# Side-chain replacements in a nanobody directed at an ArsR family regulator

A methionine on a helix near the C-terminus marks the site considered here, with valines, an alanine and a histidine around it. The target is a DNA-binding transcriptional regulator of the ArsR family from Pseudomonadota, possibly a single domain of that protein, and the binder is a nanobody of 126 residues. All structures and effects described below come from computation, and none from experiment.

Target sequence: MQRNWDCIRAILLAIEGLGNTQSHLEASAVDGYDSETVSYHIRMLIEAGLVEGKCIQGISGPVICHASRLTWEGHEFLDKIRSNSVWNKVKGIAREKGLSMSFDVIKMAAVHVISSLLG

Starting nanobody sequence: QVQLVESGGGLVQAGGSLRLSCAASGRTSSIKFLGWFRQAQGKEREFVATILILLRIPYYTNSVKGRFTISRDDATNTVYLQMNSLKPEDTAIYYCAASTSSDVRGRILVSRYNYWGQGTQVTVSS

Predicted starting complex, target first:
């Protein structure tokens, strides 16, 4: 399964929206994406150090992941791409330039976009 | 650990063109910005143009927009500054500079650039 950065952003936003530290984001709770896709990306985000959560192998099903919070780095990453306007421009830059999306590409493109709006 | 070598400077009449080259060698994988500053006699070193390497986005100071074009050859780690419609006011020593900083807003600041070439003289006569 390939990384879906729109899915990653949706997961990060949903985790930030949790009402307390006891709440978890269930993989079924992200609109527009199935539980397997969400669980895959939650696992990737845990491995990247952006999200805290757990993954459990189901008895007769796929691995199911849930998320409990963003890490410090997770918050800083989301801060760059929270705006729909910024996010759409970041994707546009990558597409126009023929770049594969990565954390570095997204971070620097976001800073470029934000700097252009302010100056 | 990064070496920058400029070439292409010289004397040209107003309205003419020059193309500067800067070859970067050494540990170039850490470079985020590669570009040009200039210093006229008696003045401070000023930003001219730079490329954000990862995104291939060029940036220019206002006085050179539409006249100067910065480009980069990925295979050779060489940056070029094509200078067209040259004016006597463009007369300066042109320095190639490289930055390891990810600070996009700081791209115009001399202090953000870690490595510098020796400079090449550009003289534009009237």
């Amino acid at each position: 399964m390939q990384r879906n950065w729109d899915c990653i952003r949706a997961i990060l936003l949903a985790i930030e929206g949790l009402g307390n530290t006891q709440s978890h984001l269930e993989a079924s709770a992200v609109d527009g994406y199935d539980s397997e896709t969400v669980s895959y990306h939650i696992r990737m985000l845990i491995e990247a150090g952006l999200v805290e959560g757990k993954c459990i192998q189901g008895i007769s099903g796929p691995v199911i992941c849930h998320a409990s919070r963003l890490t410090w780095e997770g918050h800083e990453f989301l801060d760059k791409i929270r705006s729909n306007s910024v996010w759409n421009k970041v994707k546009g830059i990558a597409r126009e330039k023929g770049l594969s999306m990565s954390f570095d590409v997204i971070k620097m493109a976001a800073v470029h976009v934000i700097s252009s709006l302010l100056g | 650990q990064v070496q920058l070598v400029e070439s292409g400077g010289g004397l040209v009449q107003a309205g003419g063109s020059l193309r500067l080259s800067c070859a970067a060698s050494g540990r170039t994988s850490s470079i985020k910005f590669l570009g040009w500053f200039r210093q006229a006699q008696g003045k401070e070193r000023e930003f001219v143009a730079t490329i954000l390497i990862l995104l291939r986005i060029p940036y220019y100071t206002n006085s050179v927009k539409g006249r100067f074009t910065i480009s980069r050859d990925d295979a050779t780690n060489t940056v070029y500054l094509q200078m067209n419609s040259l004016k006597p006011e463009d007369t300066a020593i042109y320095y190639c500079a490289a930055s390891t900083s990810s600070d996009v807003r700081g791209r115009i600041l001399v202090s953000r650039y870690n490595y510098w070439g020796q400079g090449t003289q550009v003289t534009v006569s009237s």

Residues are numbered sequentially along each chain, without an antibody numbering scheme. In the starting model, the binder's CDR2 loop supplies most of the interface. Its L52, L54 and L55 all meet the target's M108, its R56 hydrogen-bonds to the target's K97, and its I57 and Y59 lie against the target's H112. From CDR3, the binder's V104 rests on the target's V111. Each design is compared with its parent, the best sequence up to that point. Replacements always refer to the binder.

## 1. L55T+S102F

The effect of L55T+S102F on binding is predicted to be strongly negative. In the parent, L55 of CDR2 covers the target's V105, M108 and A109, while S102 of CDR3 only grazes M108. The new design cannot be placed on the target with confidence. Threonine is shorter than leucine and brings a hydroxyl group to a nonpolar patch, and phenylalanine may be too bulky for the space at 102. Either could be responsible.

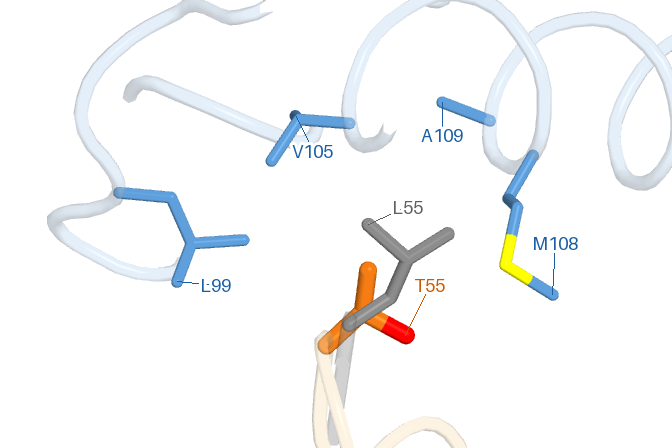
L55T laid onto the parent's pose near the target's L99, V105, M108 and A109, with the old side chain gray, the new one orange and target residues blue. Throughout, dashed lines are the polar contacts of just the one model drawn; the discussion ignores those that don't recur across predictions.

## 2. R56K+V104I

Carrying R56K+V104I, the binder is expected to attach to the target more firmly. In CDR2, K56 keeps the hydrogen bond from its own backbone to the target's K97. It gives up the bond that arginine made to the backbone of K97, and settles against the target's L99. In CDR3, isoleucine's extra carbon extends the contact from the target's V111 to M108 and H112 as well. Both replacements add packing, which plausibly outweighs the lost hydrogen bond, although their shares cannot be separated. This design becomes the parent.

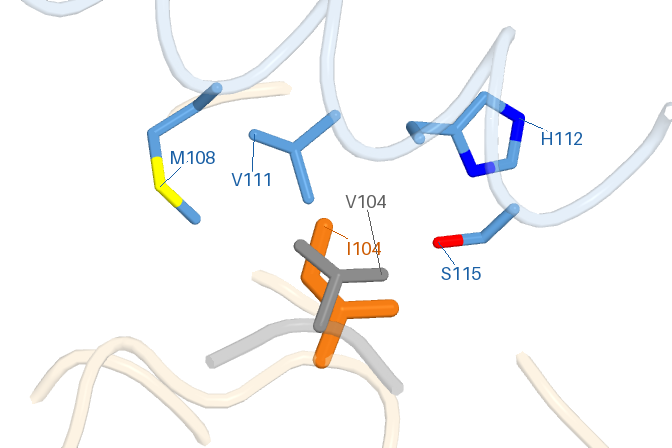
V104I beside the target's M108, V111, H112 and S115.

## 3. L54V+K56R

As far as binding the target goes, L54V+K56R is computed to be highly detrimental. The shorter V54 still meets the target's V105 and M108 but no longer reaches D104. R56 recovers its original hydrogen bonding with the target's K97 and loses the L99 contact. A salt bridge appears between the binder's K32 and the target's D104, yet it does not rescue the design. As in design 2, close nonpolar packing seems to count for more than added polar links.

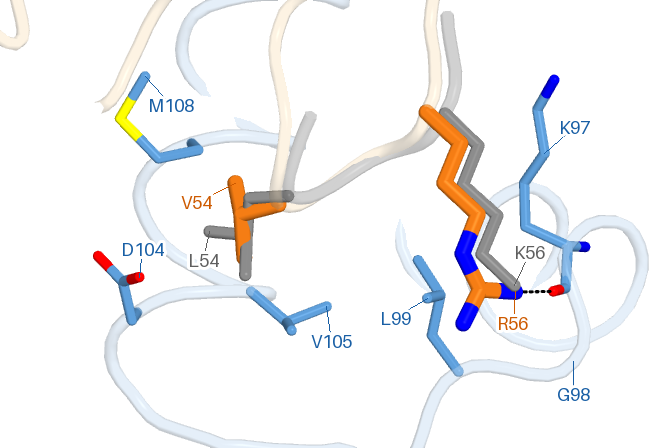
L54V+K56R with the target's K97, G98, L99, D104, V105 and M108.

## 4. L54Q+Y59D

With L54Q+Y59D, the binder's modelled hold on the target is much looser. The parent's L54 lies across the target's D104, V105 and M108, and its Y59 both packs against H112 and hydrogen-bonds to it. No reliable arrangement of the complex emerges after the change. Glutamine would put an amide on a largely hydrophobic surface, while aspartate has neither the ring nor the reach of tyrosine, so two parts of the CDR2 interface may be disturbed at once.

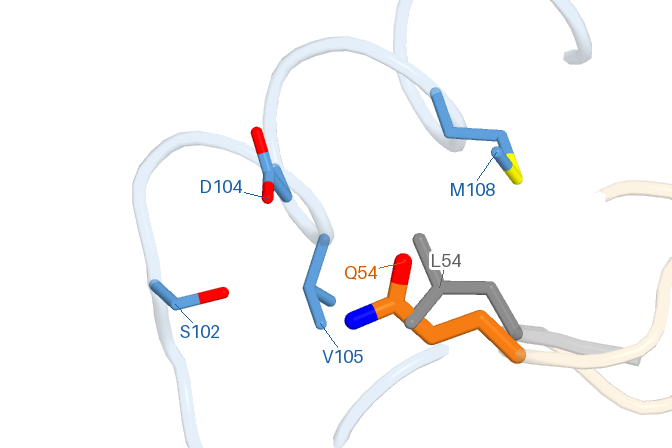
L54Q near the target's S102, D104, V105 and M108.

## 5. L55I+R105L

The predicted effect of L55I+R105L on binding is positive. I55 retains leucine's contacts with the target's V105, M108 and A109 and adds L99 and H112, while the neighbouring K56 now also packs against the target's K97. Isoleucine has the same atoms as leucine but branches nearer the backbone, a shape that appears to fit this hollow better. At binder position 105 in CDR3, leucine merely brushes the target's S115, as arginine did. The visible gains lie around position 55, but removal of the charge at 105 may contribute too. Both replacements are carried forward in the new parent.

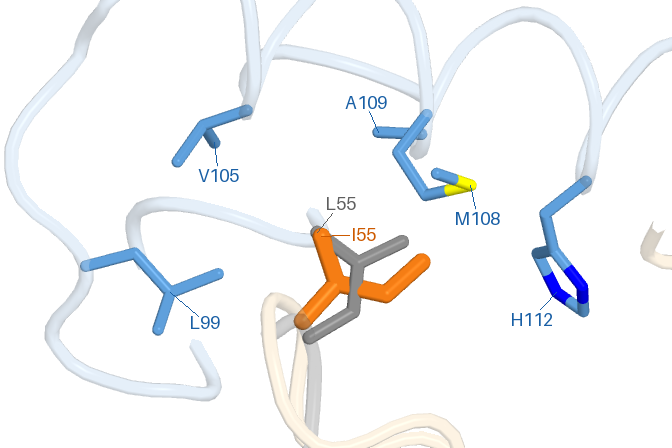
L55I among the target's L99, V105, M108, A109 and H112.

## 6. I55M+L105R

Carrying I55M+L105R, the binder is predicted to attach far less firmly. The broad contact of I55 and the glancing contact of L105 give way to a complex with no dependable geometry. Because R105 is restored, this sequence differs from design 2 only in having methionine for leucine at 55. Design 2 has a defined interface, so the comparison implicates methionine. Hydrophobicity alone seems insufficient here, and a long, flexible, unbranched chain may fit poorly where a compact branched one sits well.

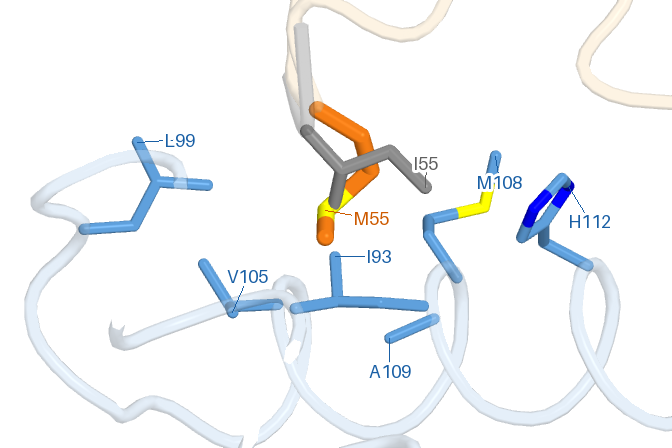
I55M with the target's I93, L99, V105, M108, A109 and H112.

## 7. K56Y+I104M

For binding the target, K56Y+I104M is modelled as strongly detrimental. Y56 reproduces lysine's contacts, including the backbone hydrogen bond to the target's K97 and the packing on K97 and L99. M104 stays against the target's V111 and H112 but leaves M108, and the binder's I55 loses touch with H112. These losses suggest poorer packing where CDR2 and CDR3 converge on the helix, though a cost from the tyrosine cannot be excluded.

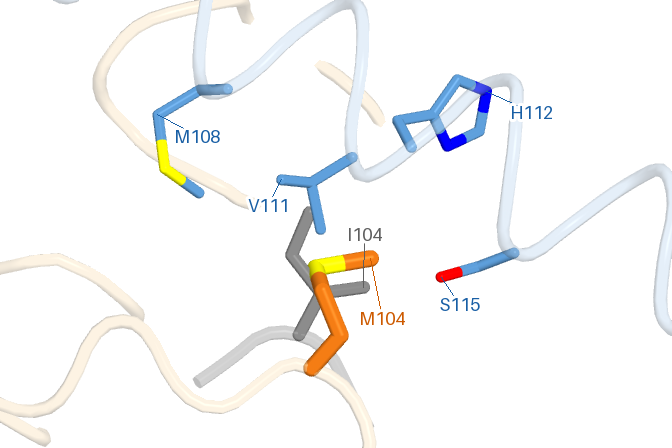
I104M beside the target's M108, V111, H112 and S115.

## 8. L52H+I57L

L52H+I57L loosens the predicted hold on the target considerably. In the parent, these CDR2 residues serve different patches: L52 rests on the target's M108, and I57 on I93 and H112. The design yields no trustworthy binding mode. Histidine would set a polar ring against the methionine, and leucine at 57 moves the branch point of the side chain, which could alter its fit. Neither replacement appears alone, so the cause remains open.

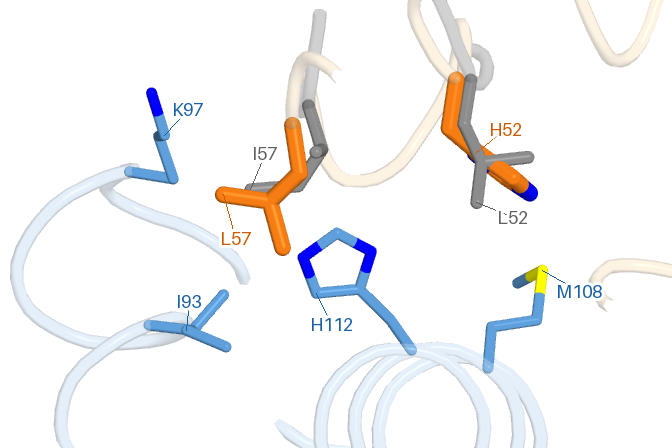
L52H+I57L near the target's I93, K97, M108 and H112.

## 9. I104W+L105Q

The effect of I104W+L105Q on binding is expected to be negative. Despite its size, W104 contacts less of the site than isoleucine, keeping the target's M108 and V111 but losing H112. The binder's Q105 makes no persistent contact, where leucine had lightly touched the target's S115. The broad, flat indole probably follows the helix surface less closely than a small branched group, although the complex still has a defined arrangement.

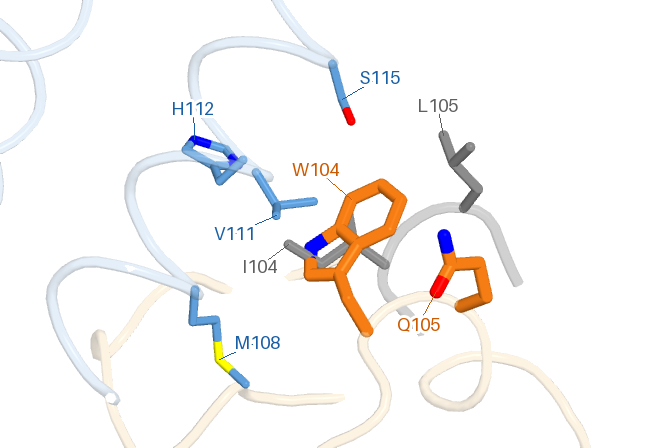
I104W+L105Q with the target's M108, V111, H112 and S115.

## 10. L52F+I55F

Carrying L52F+I55F, the binder is computed to attach much less firmly. Both parent residues touch the target's M108, and I55 also fills the space bounded by L99, V105, A109 and H112. With two phenylalanines, the nanobody has no well-defined position on the target. The replacements preserve hydrophobic character, so crowding by one or both rigid rings is a reasonable explanation.

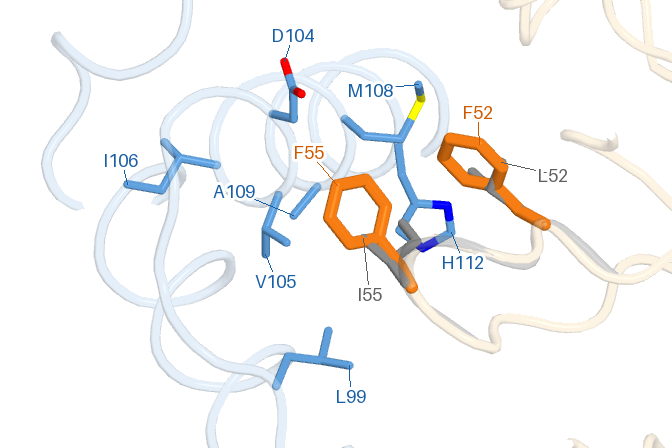
L52F+I55F laid onto the parent's pose, with the target's L99, D104, V105, I106, M108, A109 and H112.

## 11. S102T+I104A

Where target binding is concerned, S102T+I104A is predicted to be very detrimental. T102 skims the target's M108 just as serine did. A104 keeps only V111, losing M108 and H112. The binder's L105 moves against V111, but over in CDR2 both L54 and I55 lose the target's V105. One reading is that a full-sized side chain at binder position 104 helps seat the whole nanobody, so that shortening it also disturbs the other loop.

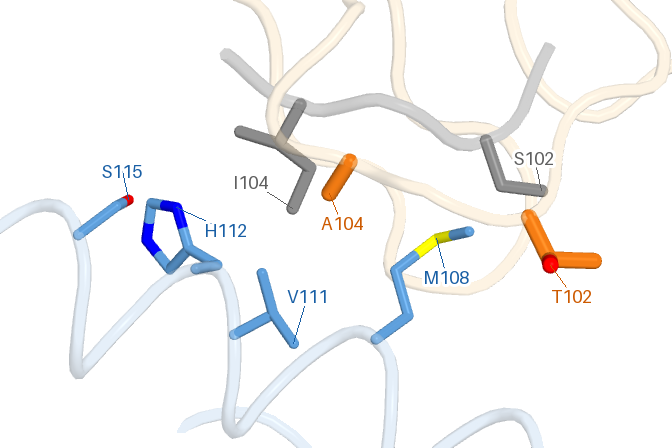
S102T+I104A near the target's M108, V111, H112 and S115.

## 12. L54W+K56W

Under L54W+K56W, the computed hold on the target becomes far looser. The parent's L54 covers the target's D104, V105 and M108, and its K56 lies along K97 and L99. No confident placement is found for the tryptophan pair. Two very large side chains on either side of I55 may keep the loop from approaching the helix, but this does not establish which is the less tolerated.

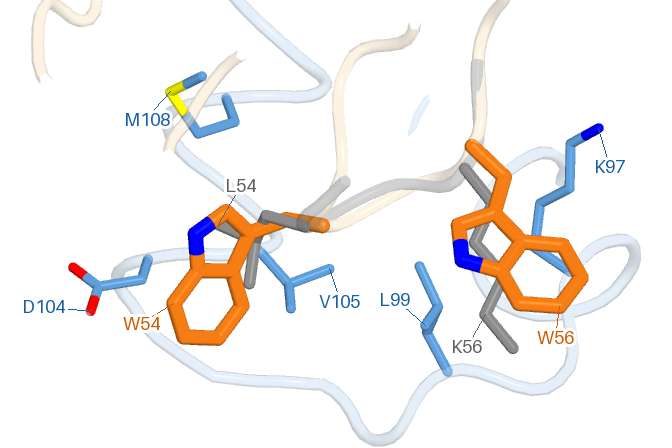
L54W+K56W with the target's K97, L99, D104, V105 and M108.

## 13. Y59A+I104N

The modelled effect of Y59A+I104N on binding is strongly negative. In the parent, Y59 and I104 meet the target's H112 from different loops, and I104 also covers M108 and V111. The design's orientation on the target is unresolved. Alanine removes both the ring and the hydroxyl group at 59, while asparagine offers a polar amide to a mostly nonpolar patch. Together they probably strip away much of the packing around the histidine.

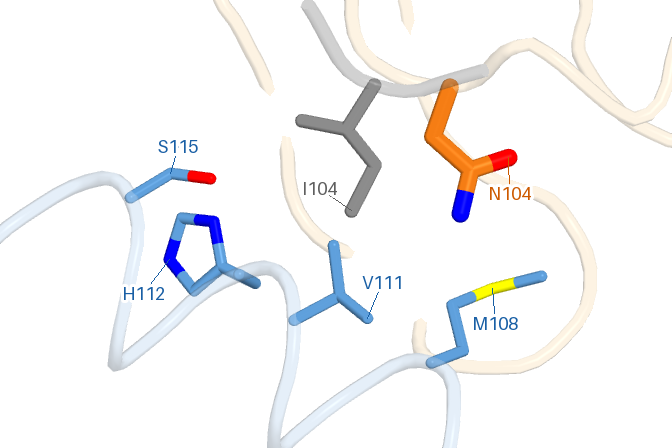
I104N beside the target's M108, V111, H112 and S115.

## 14. I55L+Y59F

With I55L+Y59F, the binder is expected to attach to the target less firmly. L55 returns to the target's V105, M108 and A109, giving up L99 and H112, and the binder's K56 no longer packs against K97. This reverses the contact gains of design 5 even though the binder's L105 remains, which ties those contacts to isoleucine. F59 keeps a ring against the target's H112 but cannot form tyrosine's hydrogen bond. Both losses may contribute to the outcome.

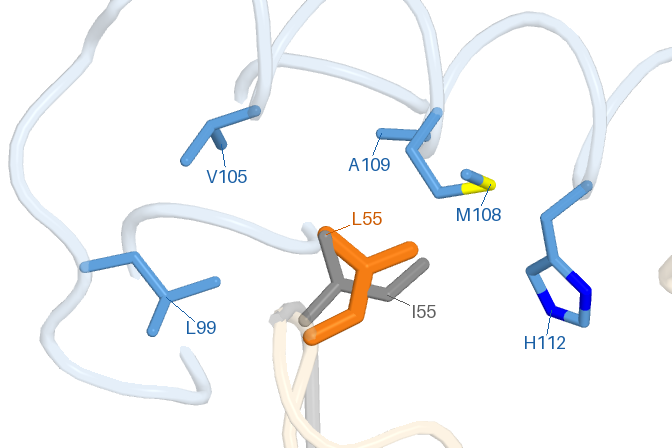
I55L among the target's L99, V105, M108, A109 and H112.

## 15. L54Y+Y59T

As far as binding goes, L54Y+Y59T is predicted to be severely detrimental. Y54 meets the same target residues as leucine, namely D104, V105 and M108, whereas T59 has no lasting contact with the target. Elsewhere, the binder's K32, I55 and L105 gain packing on the target's M108, I93 and S115 respectively, and K56 loses its packing on K97. These scattered gains do not compensate. Loss of the ring and hydrogen bond at H112 is the most evident explanation, though the larger side chain at 54 may also shift the loop.

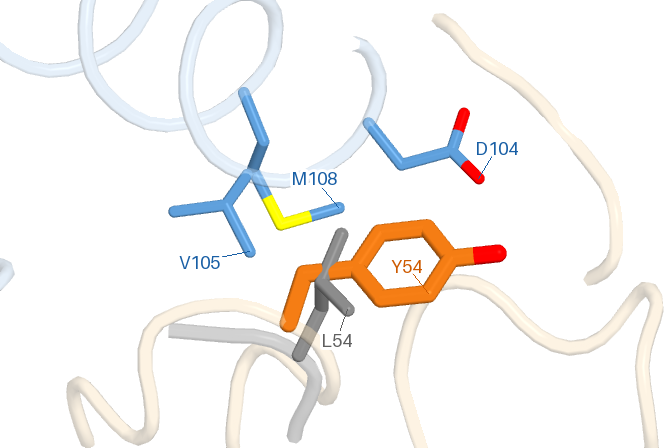
L54Y near the target's D104, V105 and M108.

## The resulting nanobody

The best sequence overall is design 5, which carries L55I+R56K+V104I+R105L relative to the start. It is predicted to bind far better than the starting nanobody, and its modelled interface is of moderate confidence.

Final nanobody sequence: QVQLVESGGGLVQAGGSLRLSCAASGRTSSIKFLGWFRQAQGKEREFVATILILIKIPYYTNSVKGRFTISRDDATNTVYLQMNSLKPEDTAIYYCAASTSSDILGRILVSRYNYWGQGTQVTVSS

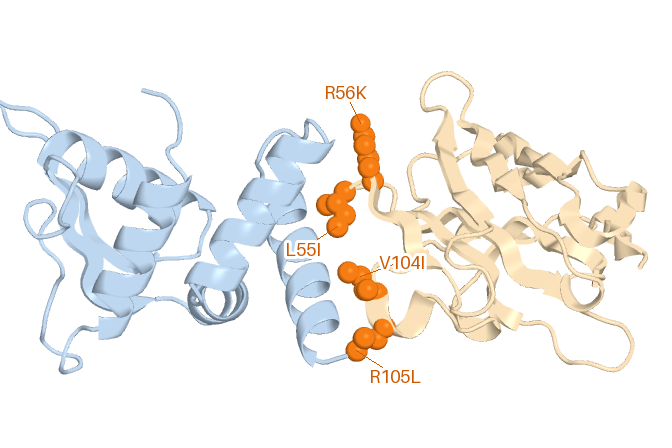
The whole final complex, with the target pale blue, the binder pale orange and the side chains that differ from the start as orange spheres.

## What the target asks of a binder

The predictions favor compact, branched hydrophobic side chains gathered around the target's M108 and H112. In the binder's CDR2, this means leucine at 52 and 54 against M108, isoleucine at 55 reaching from L99 to H112, and isoleucine at 57 against I93 and H112. From CDR3, isoleucine at 104 spans the target's M108, V111 and H112. Lysine at binder position 56 pairs a backbone hydrogen bond to K97 with packing on K97 and L99, and tyrosine at 59 offers H112 both a ring and a hydrogen bond. Binder positions 102 and 105 are peripheral, and the contacts give little reason for the serine and leucine retained there.

The predictions disfavor shortened, polar or bulky aromatic side chains at the aliphatic positions, methionine at 55, and loss of the ring at 59. Since the replacements come in pairs, most of these preferences are inferences about individual positions. Taken together, they point to side-chain shape and close fit as more valuable at this site than added size or an extra polar contact.